# An antibody Fv against an Amycolatopsis DUF3039 protein

A tryptophan, its broad indole ring carried on a β-strand, was the most distinctive residue of this site on the DUF3039 domain-containing protein from Amycolatopsis. Around it lay further strand residues and several charged loop positions. All structures and binding outcomes described here were computed, and none was measured in an experiment.

Target sequence: MVVLASTYDPPEWRTADGELHLVVERQIWGDEIAVRTVEPCDRMIRVSGADMRRPDAPPCHFCARAAREHYPTVAIASSSGSDRG

Starting Fv: VH: DVQLQESGPSLVKPSQTLSLTCSVTGDSITSDYWSWIRKFPGNRLEYMGYVDTSGRPYYNPSLKSRISITRDTSKNQYYLDLNSVTTEDTATYYCANYTLNYWGQGTLVTVSA VL: DIVLTQSPATLSVTPGNSVSLSCRASQSVDKILHWYQQKSHESPRLLIKFADELVSGIPSRFSGSGSGTDFTLSINSVETEDFGMYFCQQFYKRNLTFGGGTKLEIK

Predicted complex (target, then binder):
């Protein structure tokens, strides 16, 4: 089984568990993908096929706040929208 | 396949720095994150921290003031330094990749006067 | 920290019988829980990933179940090479933690 981890620097927006999250890492476990979100969201989330088909999911509140406070180049506007990375 | 091998002293005196090397073969250390784990007498495992693909570390908060994890990409090695050791730091030390599916054989380090 | 509590601490079994090992998390880890085996004088070996997914090369007598806080590792028809320590491990939070282990020994 091939297992790899890689860093997103700067963090990137990815849909996981039905929401856009700002992710700092991606893990590949054979044919499965999991992502780790930025602080303070800080969790590992498995990425489903449905997530991959929803690039415009609503943003996670914790991730949107983290982007505004710590990653201004990837921040999402407060009224709506998503960042395409 | 990826292989990991720990090396370093087996005996360290209290208050000194425990320094270990992990040599990685079969892949570049820039292709994954790399971890240190230790097993105490009594079989309790403790995750110590990692270094990421860019060389940035993460440390278990319980060790944060005493631990350093670094790497040398030209030697394909990464390192553990644990400062101010006590007898409670006696353990078998393992290097492993981030997701803990490749492990070294482990090296017993005894902290004793 | 997420505390993982494994029970029982020791489990004695006659080869050929089946056993179940418990891991309980102090808060939800979703399915981000992995099981390791460590035999005497060996390094840990990954058995089950994501609570219930058997790792390639691991015998099919091993299986896992659970989500959230309650997890089980099952061994159907224990063989003599299965004796040793079993650890659960969560990676849901960045500060990963291990359970205290269950020792599987011959009855």

Numbering runs sequentially along each chain and follows no antibody convention. Initially, the heavy chain lay along the target's N-terminal strand, V3 to T7, the light chain met target R36 and the stretch from D42 to R46, and both touched the tryptophan, target W29.

## 1. Light-chain E53S

The E53S candidate's affinity was estimated to be close to that of the starting design, which remained the incumbent. Glutamate had formed a salt bridge with target R46 while sitting near the like-charged target E32. Serine removed attraction and repulsion together, and light-chain K49 gained a salt bridge with target D31, so the effects may have cancelled.

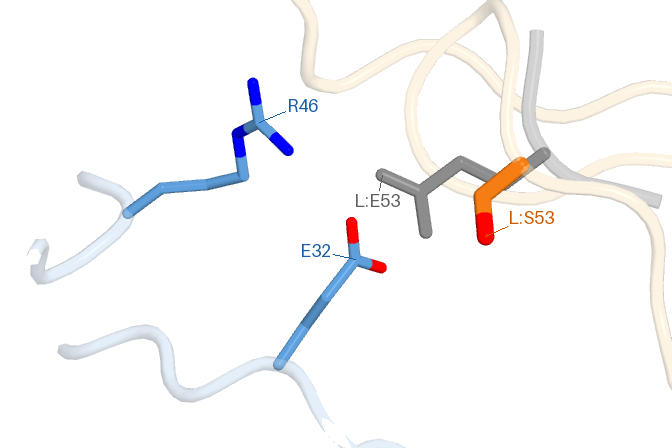
Light-chain E53S beside target E32 and R46, with the old side chain gray, the new one orange and target residues blue. The close-ups each come from a single predicted structure, whose polar contacts are dashed; the text goes by what most predictions agree on, which may be fewer bonds.

## 2. Heavy-chain Y33L and R56Y

With Y33L and R56Y made, the Fv was predicted to grip about as tightly as the incumbent, which stayed. Leucine rested against target A5 and T7, giving up tyrosine's hydrogen bond to T7 and its packing on S6 and E25. Heavy-chain position 56 lost its salt bridge to target D9. Neither original side chain appeared essential.

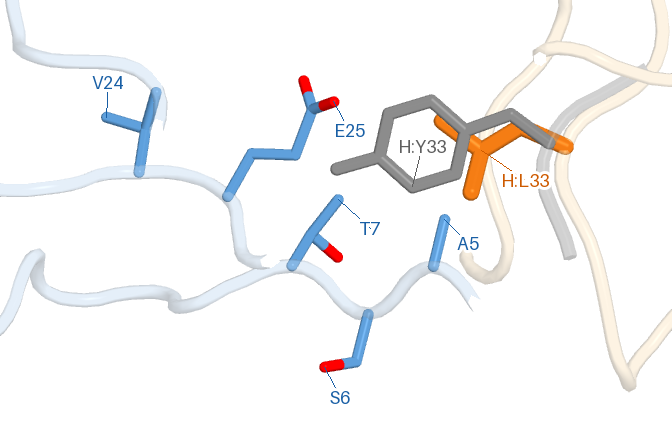
Heavy-chain Y33L with target A5, S6, T7, V24 and E25.

## 3. Light-chain F50L

Frankly, F50L looked like a large step backward in the prediction. Phenylalanine had lain against target W29, E32 and R46, whereas the leucine candidate could not be placed reliably. A flat aromatic face probably suited the indole and guanidinium groups better than a branched chain did.

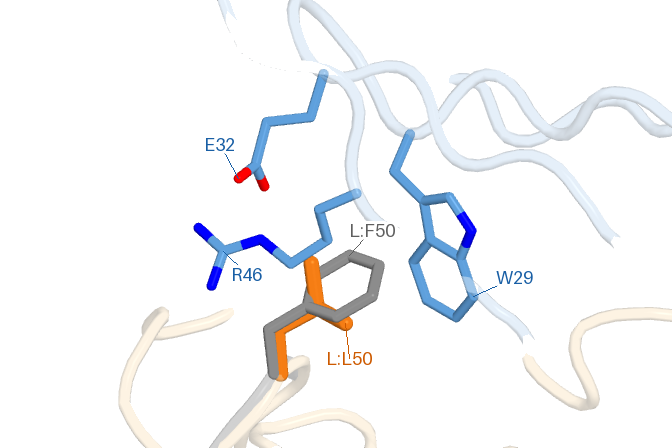
Light-chain F50L laid onto the earlier design's pose, with target W29, E32 and R46.

## 4. Light-chain I32L and Y92L

Affinity with I32L and Y92L was estimated to be far below the incumbent's. Isoleucine had touched target M44, while tyrosine had packed against target R43 and used its backbone to hydrogen-bond with R36 and M44. No dependable binding geometry emerged, and this pair alone could not apportion the loss.

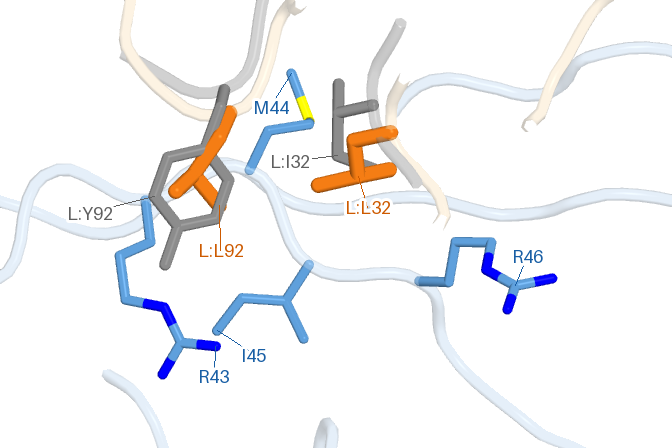
Light-chain I32L and Y92L with target R43, M44, I45 and R46.

## 5. Light-chain Y92L

Once Y92L was made alone, the Fv was expected to hold more loosely than the incumbent. The backbone hydrogen bonds to target R36 and M44 survived, but the packing against R43 went, suggesting that the ring contributed there. The heavier loss in the preceding pair implicated light-chain I32L as well.

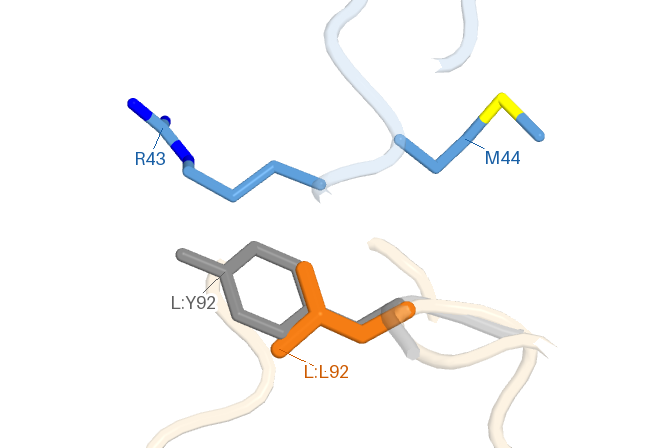
Light-chain Y92L beside target R43 and M44.

## 6. Heavy-chain T53D

T53D looked like an improvement in modelled binding and became the incumbent. Threonine had hydrogen-bonded to target T7. Aspartate kept that interaction, reached the T7 backbone and packed against target S6, whose backbone also gained a bond from heavy-chain Y33. The carboxylate, a good hydrogen-bond acceptor, plausibly fastened the strand more securely.

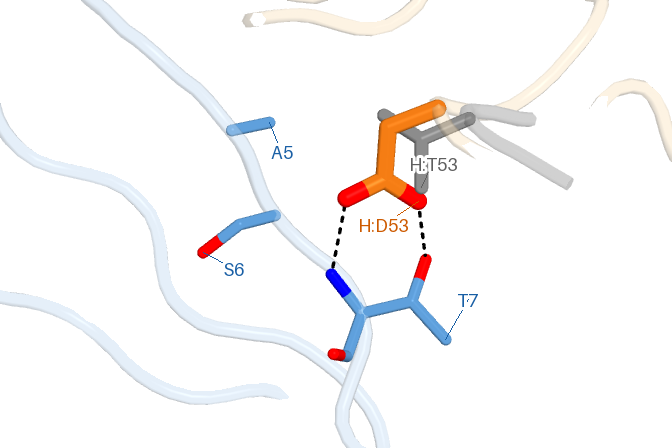
Heavy-chain T53D with target A5, S6 and T7.

## 7. Heavy-chain D53V and T99S

The estimated affinity with D53V and T99S fell below that of the new incumbent. Valine, lacking a polar side chain, only grazed target T7, and serine kept target V3 and W29 but lost Q27. Heavy-chain D32 also let go of target L4 and A5. Either replacement could have been responsible, and contacts gained elsewhere did not compensate.

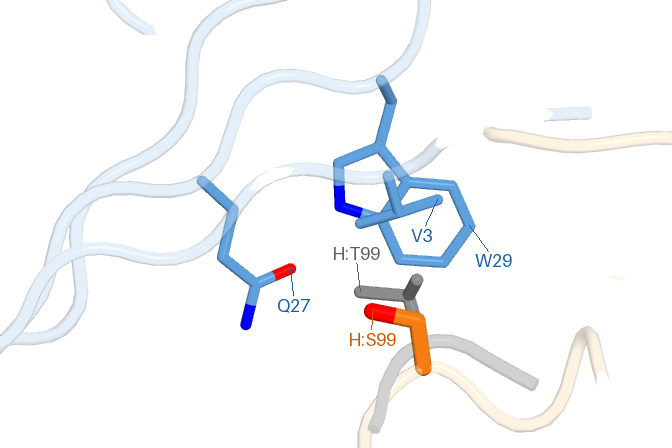
Heavy-chain T99S with target V3, Q27 and W29.

## 8. Light-chain K93R

After K93R, the predicted grip was about as tight as the incumbent's, and lysine was retained. Arginine preserved the packing on target D42 and the hydrogen bond to its backbone, adding a bond to the backbone of target C41. Either long, cationic side chain seemed to suit this loop.

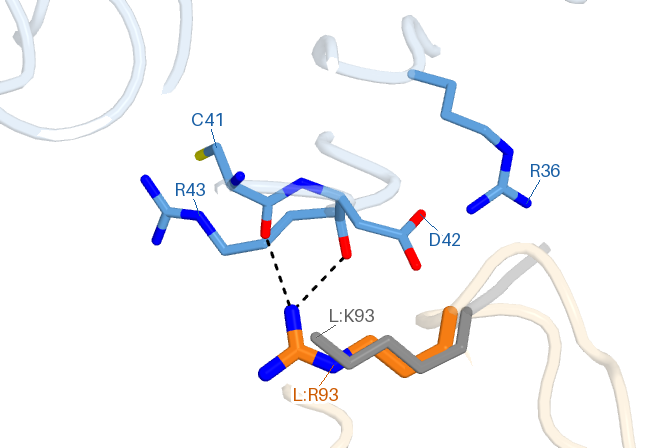
Light-chain K93R with target R36, C41, D42 and R43.

## 9. Light-chain K31Q and F50Q

K31Q with F50Q looked like a severe setback in the calculation. Lysine had leaned on target R46, and phenylalanine on target W29, E32 and R46, but the candidate found no trustworthy placement. The result echoed the earlier removal of this ring, although K31Q may have contributed.

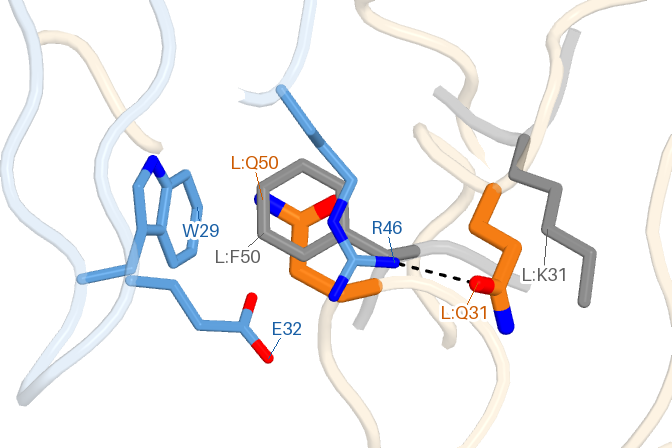
Light-chain K31Q and F50Q with target W29, E32 and R46.

## 10. Light-chain I32T

The I32T candidate's affinity was estimated to be far lower than the incumbent's. Threonine still touched target M44, while contacts elsewhere were both gained and lost, leaving the size of the drop unexplained. A smaller, more polar side chain may have been a poor partner for methionine.

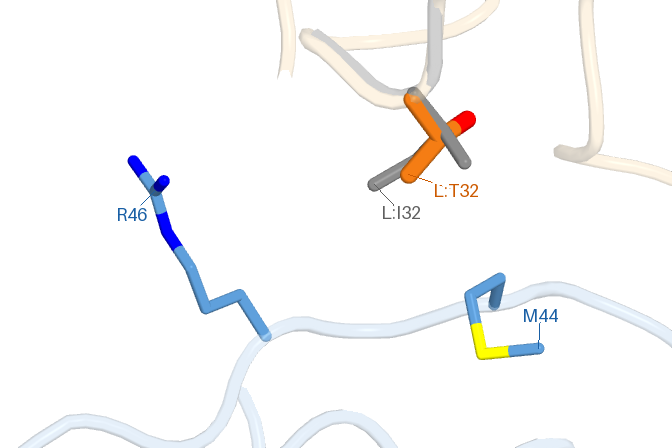
Light-chain I32T beside target M44 and R46.

## 11. Heavy-chain Y98L and light-chain K93E

With Y98L and K93E in place, the Fv was predicted to grip far more loosely than the incumbent, and its position was uncertain. Leucine could not reproduce tyrosine's hydrogen bond to target E25 and might have fitted target A5 less well. Glutamate put negative charge where lysine had met target D42. Both were plausible, unseparated causes.

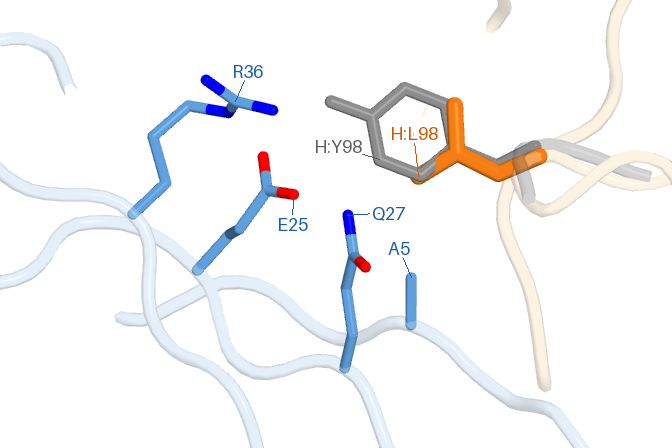
Heavy-chain Y98L laid onto the earlier design's pose, with target A5, E25, Q27 and R36.

## 12. Light-chain F91E

F91E looked like a step backward in computed binding. The backbone hydrogen bond to target R36 persisted, but the ring's packing against that arginine disappeared. Glutamate bonded to target Q27 and touched M44, yet it also approached target E25, where repulsion may have outweighed those gains.

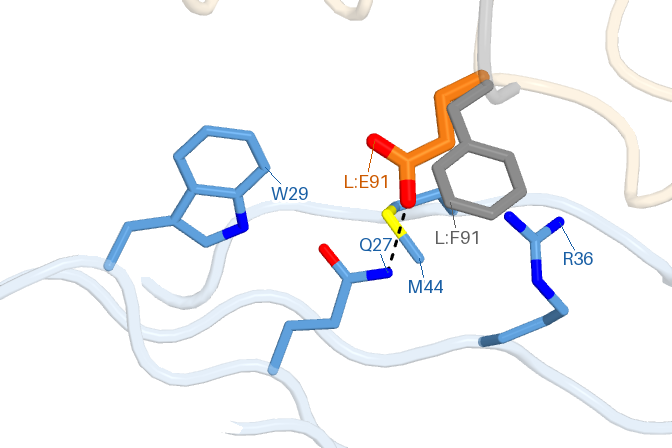
Light-chain F91E with target Q27, W29, R36 and M44.

## 13. Heavy-chain D52S and light-chain K93T

Affinity with D52S and K93T was estimated to lie far below the incumbent's. Heavy-chain position 52 merely brushed target T7 before and after, whereas threonine lost lysine's hold on target D42 and only skimmed R36. The contacts cast more suspicion on K93T, though it was never tested alone.

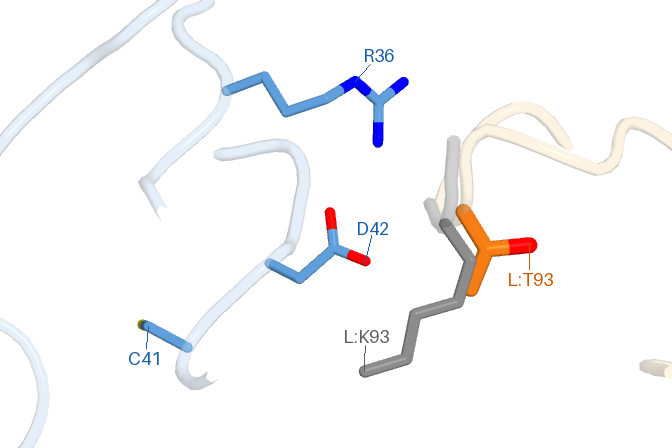
Light-chain K93T with target R36, C41 and D42.

## 14. Heavy-chain D53N and Y102G

Once D53N and Y102G were made, the expected grip was looser than the incumbent's. Asparagine still hydrogen-bonded to target T7 but lost the bond to its backbone and the packing on S6. Glycine gave up tyrosine's bond to the backbone of target M1. Either loss could have weakened attachment to the target's N-terminal segment.

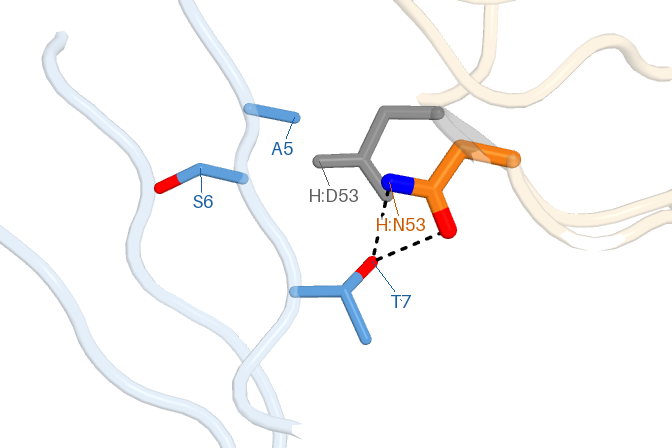
Heavy-chain D53N with target A5, S6 and T7.

## 15. Heavy-chain Y33I

In the prediction, Y33I looked like a wash, and it was not kept. Isoleucine stayed against target A5 and S6 but lost E25 and tyrosine's hydrogen bonds. Heavy-chain D52 and R56 picked up contacts with target T7, perhaps making up the difference.

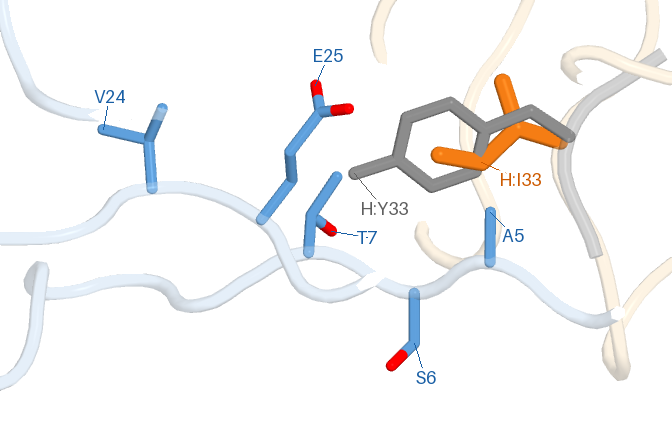
Heavy-chain Y33I with target A5, S6, T7, V24 and E25.

## 16. Heavy-chain T99L and light-chain F91P

The candidate bearing T99L and F91P had a higher estimated affinity than the incumbent and succeeded it. Leucine retained threonine's contacts with target V3, Q27 and W29 and reached L4. Proline kept the backbone hydrogen bond to target R36 while shifting its packing from R36 to M44. Light-chain D30 also gained a salt bridge with target R43. Closer nonpolar packing was a reasonable explanation, but neither replacement could be credited separately.

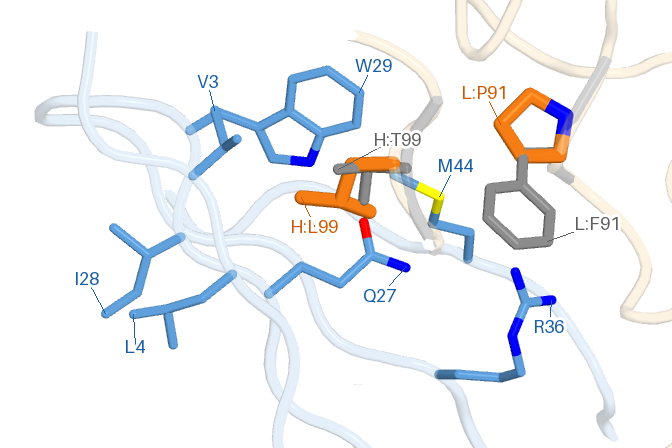
Heavy-chain T99L and light-chain F91P with target V3, L4, Q27, W29, R36 and M44.

## 17. Heavy-chain D32N and N101V

With D32N and N101V made, the Fv was predicted to grip more tightly than the incumbent, and both were kept. The new asparagine preserved aspartate's contacts with target L4 and A5 and added a hydrogen bond to the V3 backbone, possibly because an amide can donate as well as accept. Valine maintained packing on target V3 and extended it to M1. Elsewhere, light-chain R94 gained a salt bridge with target E39, and heavy-chain L99 lost target L4. The benefit belonged to the pair.

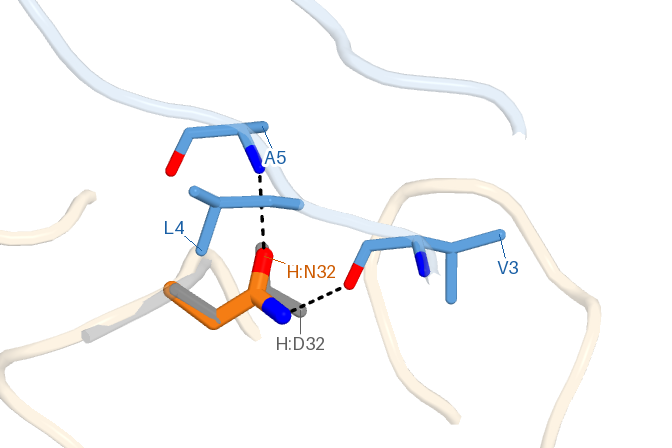
Heavy-chain D32N with target V3, L4 and A5.

## The resulting design

Candidate 17 was the best overall, with predicted binding far better than that of the starting Fv. It carried heavy-chain D32N, T53D, T99L and N101V, together with light-chain F91P.

Final Fv: VH: DVQLQESGPSLVKPSQTLSLTCSVTGDSITSNYWSWIRKFPGNRLEYMGYVDDSGRPYYNPSLKSRISITRDTSKNQYYLDLNSVTTEDTATYYCANYLLVYWGQGTLVTVSA VL: DIVLTQSPATLSVTPGNSVSLSCRASQSVDKILHWYQQKSHESPRLLIKFADELVSGIPSRFSGSGSGTDFTLSINSVETEDFGMYFCQQPYKRNLTFGGGTKLEIK

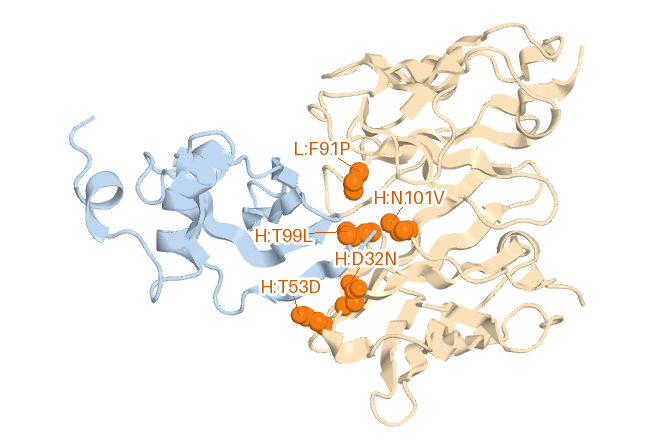
The whole final complex, with the target pale blue, the binder pale orange and side chains that differ from the start as orange spheres.

## What the target wanted from a binder

Along the target's N-terminal strand, the predictions favored polar side chains able to reach the backbone, namely aspartate at heavy-chain 53 and asparagine at heavy-chain 32. They also favored aliphatic residues at heavy-chain 99 and 101, around target M1, V3 and W29, and proline at light-chain 91, against target M44. Of these, only the aspartate was tested alone.

On the light chain, they favored keeping phenylalanine at 50 against target W29 and R46, isoleucine at 32 against target M44, and tyrosine at 92 against target R43. Paired replacements suggested, less firmly, a need for a long cation at light-chain 93 beside target D42 and for tyrosine at heavy-chain 98 beside target E25. Heavy-chain 33 and 56 and light-chain 53 tolerated the alternatives tried.

The predictions argued against removing the rings at light-chain 50 and 92, placing a small polar residue at light-chain 32, and bringing a carboxylate close to target E25 or, more tentatively, target D42.